# Editing a minibinder against the chaperone SecB

A surface made of an exposed strand, a loop and a helix poses a mixed chemical problem. Its backbone groups need hydrogen-bond partners, its nonpolar side chains need cover, and a binder must supply both from one fold. Here that surface belonged to SecB, a protein-export chaperone from Pseudomonadota, and the binder had 68 residues. Every structure and binding effect described here was computed, not measured.

Target sequence: MTDATQKKEEHAMFNIVGQFAKDISLECAVPPFAKESEGLNMQMDVGIGVRPLDKEEGAHEVVLKLRGEAKNKEEVSCYLAEVEYAGVFQVKNVTDEQLTPLLSIDGAALLFPFARQVLMNLISDAGYRAPMIAPVNFHAMYVQAQQSKEAKTA

Starting binder: PRVIFRNDEGLSAEKKALLAELAKSFVQVEDATIYITRDDPDDDHEFTVNIEYERGGLNITMTFHVHV

Backbone model:
Amino acid sequence: MTDATQKKEEHAMFNIVGQFAKDISLECAVPPFAKESEGLNMQMDVGIGVRPLDKEEGAHEVVLKLRGEAKNKEEVSCYLAEVEYAGVFQVKNVTDEQLTPLLSIDGAALLFPFARQVLMNLISDAGYRAPMIAPVNFHAMYVQAQQSKEAKTA
Amino acid sequence: PRVIFRNDEGLSAEKKALLAELAKSFVQVEDATIYITRDDPDDDHEFTVNIEYERGGLNITMTFHVHV
């Protein structure tokens, strides 16, 4: 921009292009109808991966990694369910400092309800009670990941 | 939510208050029990946060790793 008369400026763009289940796995060591499958405690872990796909088009992949492992009161693993849920985002007219938080916070938050449903469906299809998974604060996760990264380089 | 510390000998009240606020920010569940565990007895910067709640007869734990 060379003066105040420049009519059009390119605005930041953040659009989802598509989404898909990148990986789905389930291992059941105990049948859902067995007495050993009663009184389950489910451990759920959430991870986020981000990578570029096409720098010219501004395409990036965000992957949510959901892992649910259910154990009975004797600490026997009854099932282990894992979902990698991906979204492809087109991002333009943002700085490098804006890019990662946009994908890791906004992108992850957009994908999470879908990734959660895939996990719940997987567990339900196996005959187990579907877990009611509470929403996750991806902004808080991102801030903590940045603090951990800074501590390791200090 | 109820906050419970584990392996927290030597942690200041100020650091515990910071950890409790941070842990509550990950998941908004009013009736949750939050366990904050010091990962290394020689290091007061790394913690594991377990947020536990029950819905529909199922106990669910979400785990977050925290650096402060």

In the starting model, the binder's fourth strand paired with SecB's strand at M42 and M44. Its third strand and the following turn met the target loop around M132, while its first helix lay near SecB's N137 and the helix beyond. Each variant was made from the current lead, the best design up to that point, and compared with it.

## L22→M

L22→M ranked far worse. The leucine, in the binder's first helix, had rested against SecB's Q144, but with methionine the complex could not be modelled reliably. A longer, more flexible side chain may have fitted this spot poorly.

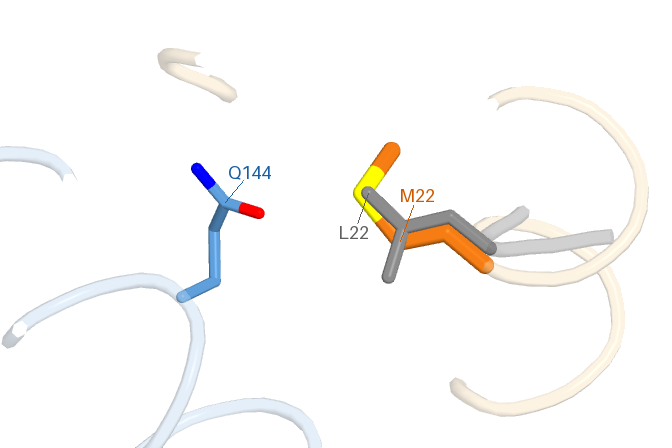
L22→M beside SecB's Q144, with the old side chain gray, the new one orange and target residues blue. The close-ups each come from a single predicted structure, whose polar contacts are dashed; only those that persist from model to model count as bonds in the text.

## G56→V

Computed binding fell sharply with G56→V. The backbone of this loop glycine had hydrogen-bonded to SecB's R129, and the variant had no dependable placement. Glycine can adopt backbone angles that valine resists, so the turn may have needed that freedom.

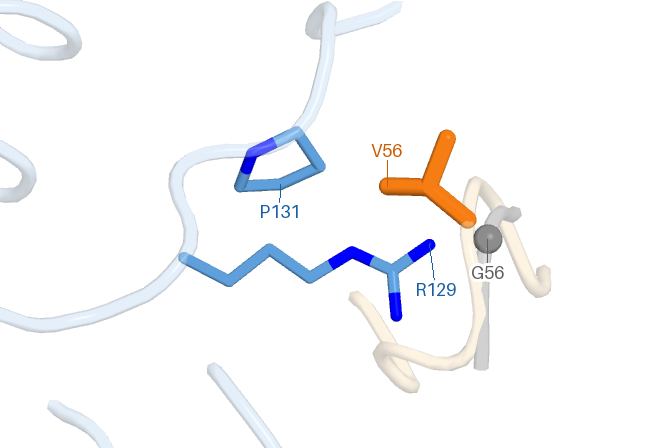
G56→V with SecB's R129 and P131.

## L22→F

L22→F was predicted to bind much more weakly. No trustworthy arrangement replaced the leucine's contact with SecB's Q144. Like methionine, phenylalanine reaches farther than leucine, suggesting that room here was limited.

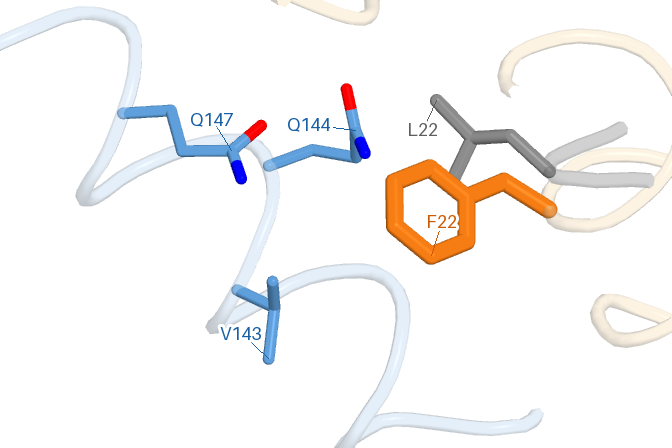
L22→F with SecB's V143, Q144 and Q147.

## H67→Y

H67→Y ranked better and became the current lead. Near the end of the fourth strand, histidine had made a backbone hydrogen bond to SecB's Q144 and touched A151. Tyrosine kept both and also lay against Q147 and S148. Its larger ring probably covered more of the target helix, while its hydroxyl suited the partly polar surroundings.

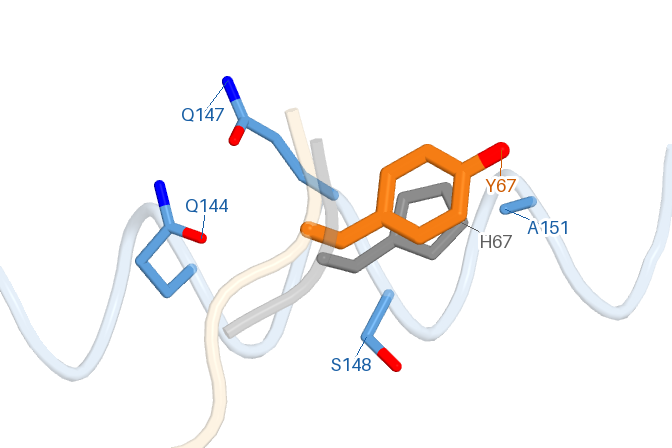
H67→Y with SecB's Q144, Q147, S148 and A151.

## H65→Q

With H65→Q, computed binding went down, and the edit was dropped. Both side chains at this fourth-strand position only grazed SecB's Q144, so the contacts did not explain the loss.

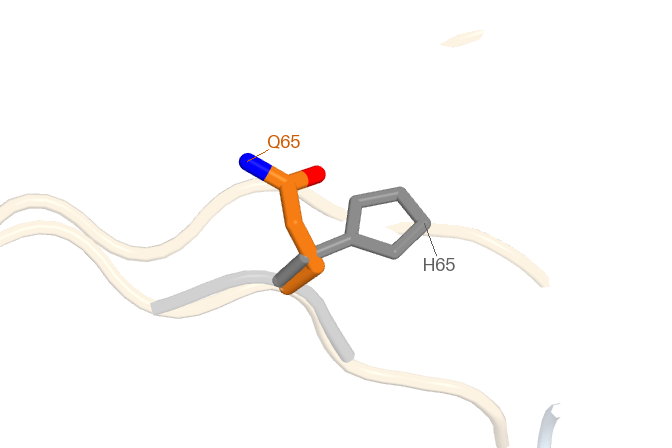
H65→Q, with no target residue near enough to draw.

## L22→I

L22→I was predicted to bind more tightly and was carried forward alongside Y67. Isoleucine leaned on SecB's Q144 just as leucine had. It has the same volume but branches nearer the backbone, so the gain may have reflected a better fit in a space unsuited to methionine or phenylalanine.

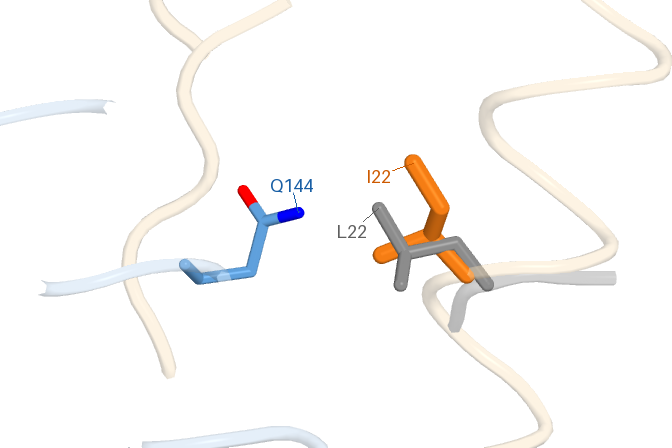
L22→I beside SecB's Q144.

## R55→A

R55→A improved the ranking and joined the current lead. The third-strand arginine had lain against SecB's M132, whereas alanine only brushed P131 and M132. The binder's Y53 also lost its hydrogen bond to the M132 backbone. These reduced contacts did not account for the gain, though removing a flexible, positive side chain from the loop bearing SecB's R129 may have helped.

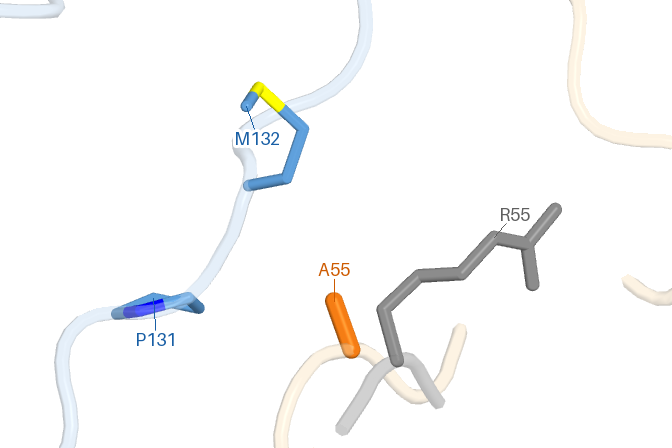
R55→A with SecB's P131 and M132.

## E46→R

E46→R left the ranking about the same and was not kept. Neither residue at this third-strand position had a lasting contact with SecB, which may be why reversing the charge mattered little.

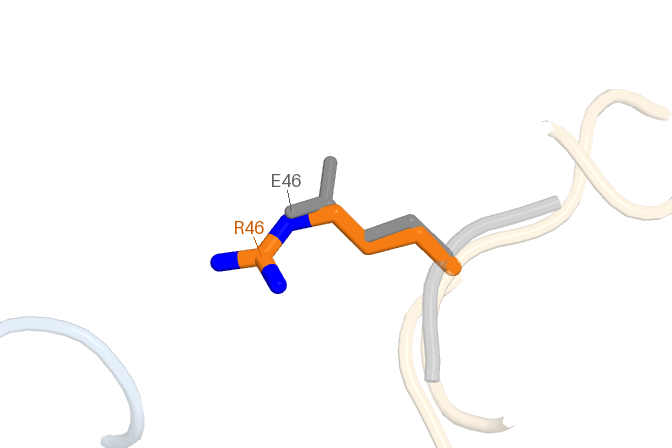
E46→R, with no target residue within drawing range.

## L18→E + Q28→G + L58→Q + H65→P

Computed binding went up with L18→E + Q28→G + L58→Q + H65→P, and all four edits entered the current lead. In the binder's fourth strand, L58 had rested on SecB's L40 and P131. Glutamine instead lay along R129 and hydrogen-bonded to the backbone of R129 and A130, a natural role for an amide beside an exposed loop.

The binder's loop residue Q28 had only skimmed SecB's P135, but glycine formed a backbone-to-backbone hydrogen bond with it. Helix position 18 stayed out of regular contact, and P65 grazed the target's Q144 as histidine had. Elsewhere, the binder's Y53 regained its bond to SecB's M132, A55 settled against that methionine, and F64 lost contact with the target's V136. The new hydrogen bonds offered a plausible explanation, but no single edit could be credited.

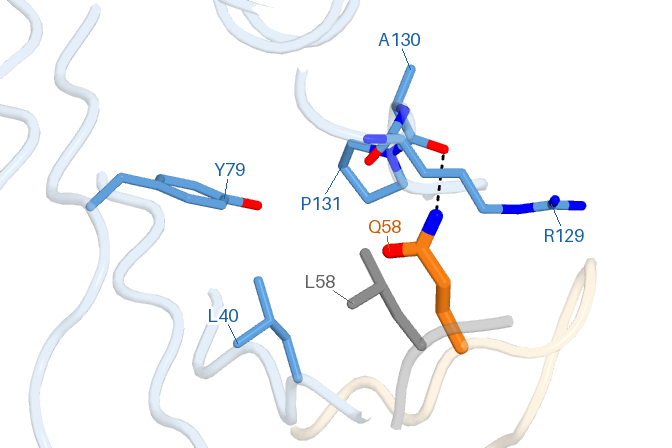
L58→Q with SecB's L40, Y79, R129, A130 and P131.

## E46→R in the new background

Repeated on the updated lead, E46→R made little difference to predicted binding. Arginine now brushed SecB's S148, which glutamate had not, while the binder's Q58 lost its bond to the target's A130 backbone. The lead kept E46.

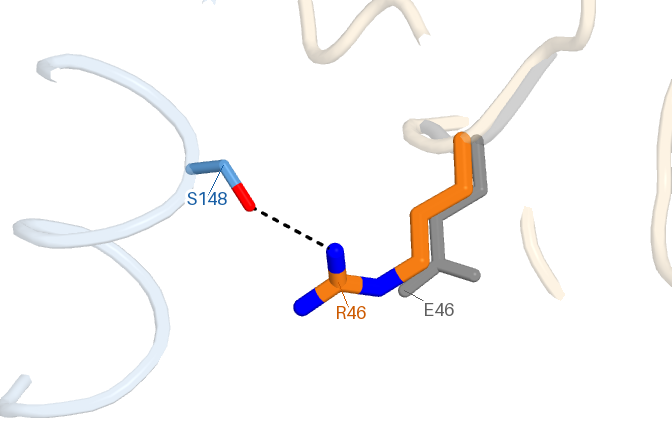
E46→R beside SecB's S148.

## A23→G

A23→G ranked about level with the current lead and was set aside. Neither residue engaged SecB consistently. Glycine generally destabilizes helices, but no such cost was evident from this first-helix edit.

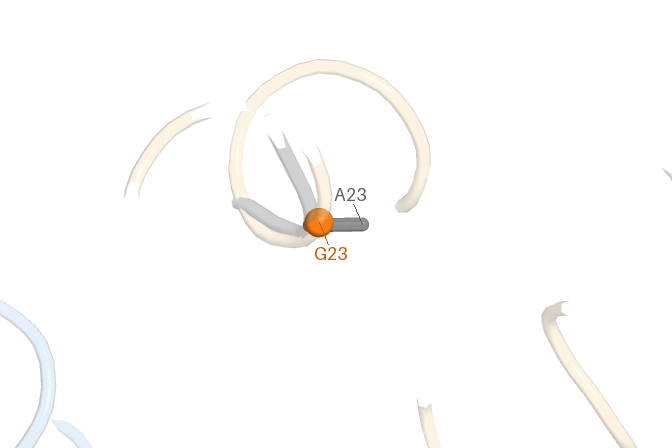
A23→G, with no target residue close enough to show.

## I36→V

Computed binding held roughly steady with I36→V, so the isoleucine stayed. This second-strand position made no persistent contact with SecB before or after, and valine preserves the branched shape that suits strands.

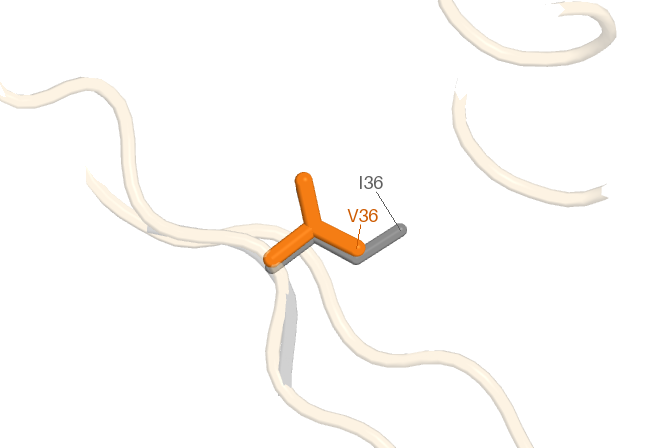
I36→V, with no target residue near enough to appear.

## Y53→L

Y53→L was predicted to bind far more weakly. From the third strand, tyrosine had hydrogen-bonded to the backbone of SecB's M132 and A134 while resting against A134. With leucine, the binder's position on the target became uncertain. Leucine has neither the ring nor the hydroxyl, so either loss could have mattered.

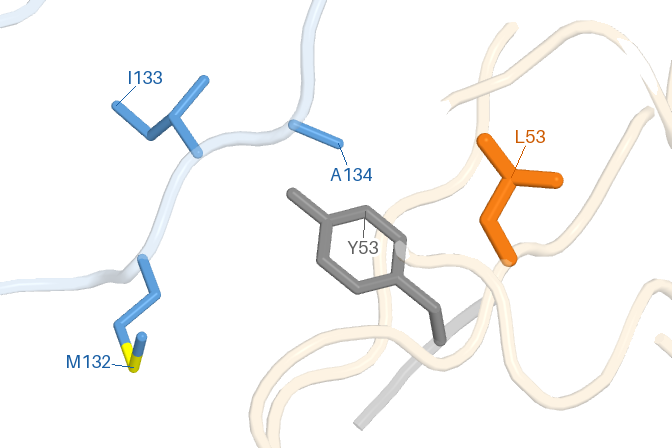
Y53→L laid onto the earlier design's pose, with SecB's M132, I133 and A134.

## S25→E + F26→W + N59→Y + I60→F

The ranking dropped steeply with S25→E + F26→W + N59→Y + I60→F, and no reliable complex emerged. In the first helix, S25 and F26 had hydrogen-bonded through their backbones to SecB's N137, with the phenyl ring against A140, M141 and Q144. In the fourth strand, N59 had bonded to the target's N41 and paired with M42, while I60 covered P131 and M132. Every replacement was larger, making crowding plausible, but the responsible edits could not be separated.

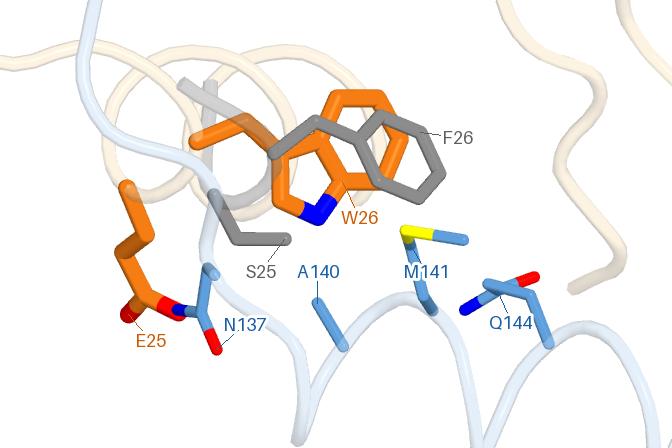
F26→W and S25→E with SecB's N137, A140, M141 and Q144.

## Q58→E

Q58→E produced no clear change in computed binding and was not adopted. Glutamate formed a salt bridge with SecB's R129 and lay against R129 and P131, but gave up glutamine's hydrogen bonds to the loop backbone. The binder's Y53 lost its bond to SecB's M132, and T61 replaced N59 as the partner of the target's N41. The charge pair apparently offset the losses without exceeding them.

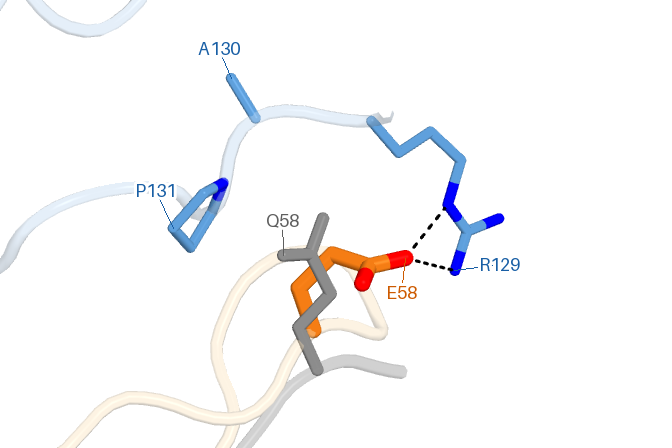
Q58→E with SecB's R129, A130 and P131.

## M62→L

M62→L ranked much like the current lead, which kept its methionine. That fourth-strand side chain had touched SecB's M44 and V136, whereas leucine retained only M44. The binder's F64 took up contact with V136 and T63 gained a backbone bond to M44, while G28 lost its bond to the target's P135. These shifts seemed to balance.

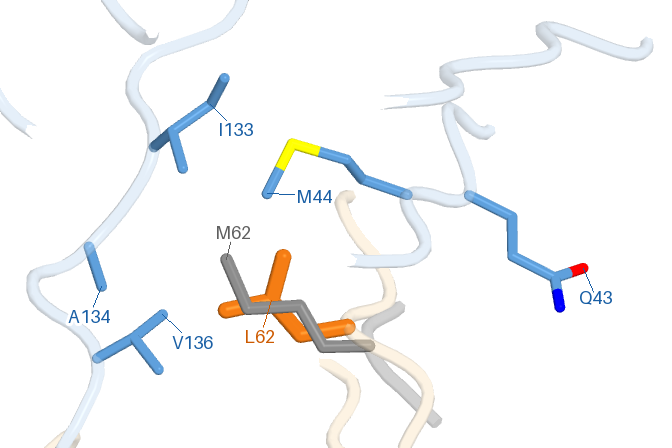
M62→L with SecB's Q43, M44, I133, A134 and V136.

## Y53→N

Computed binding went down steeply with Y53→N. Asparagine kept none of tyrosine's contacts with SecB's M132 and A134. The binder's Q58 also lost its bond to the target's A130, although I60 gained contact with I133. Together with the leucine result, this suggested that the position needed tyrosine's combination of reach, ring surface and hydrogen bonding.

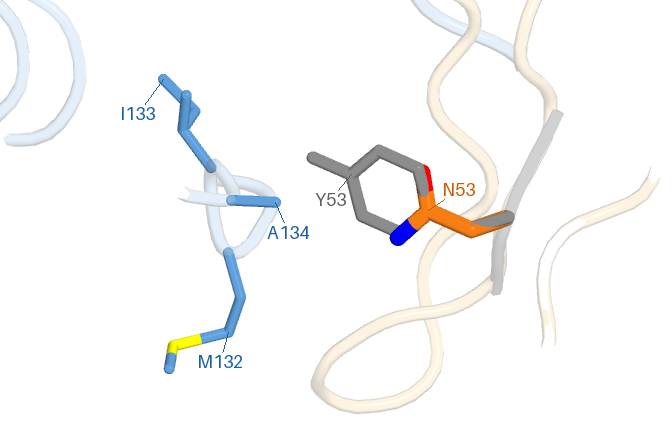
Y53→N with SecB's M132, I133 and A134.

## The resulting design

The best design overall carried L18→E + L22→I + Q28→G + R55→A + L58→Q + H65→P + H67→Y. It ranked far better than the start, and its interface was predicted with confidence.

Final binder: PRVIFRNDEGLSAEKKAELAEIAKSFVGVEDATIYITRDDPDDDHEFTVNIEYEAGGQNITMTFPVYV

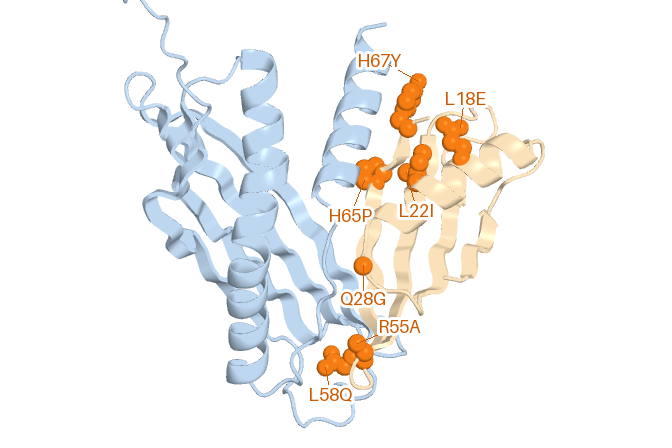
The whole final complex, with SecB pale blue, the binder pale orange and side chains that differ from the start as orange spheres.

## What SecB asks of a binder

The predictions favored a binder strand paired with SecB's M42 and M44 through N59 and T61. Nonpolar I60, M62 and F64 covered the target's P131, M132, M44, V136 and M141, and leucine was tolerated at 62. Along the target helix, the models favored compact, branched isoleucine at binder position 22 and tyrosine at 67. The binder's F26 also lay there, its backbone and that of S25 holding SecB's N137.

At the target loop, the predictions favored tyrosine at binder position 53, small alanine at 55 and glycine at 56. Glutamine and glutamate served about equally at 58, though Q58 and the backbone-bonding G28 were only favored as part of a group.

The models argued against longer side chains at 22, shorter ones at 53, valine at 56, glutamine in place of H65, and enlarging 25, 26, 59 and 60 together. The edits tried at 23, 36 and 46, outside the main interface, offered no predicted gain.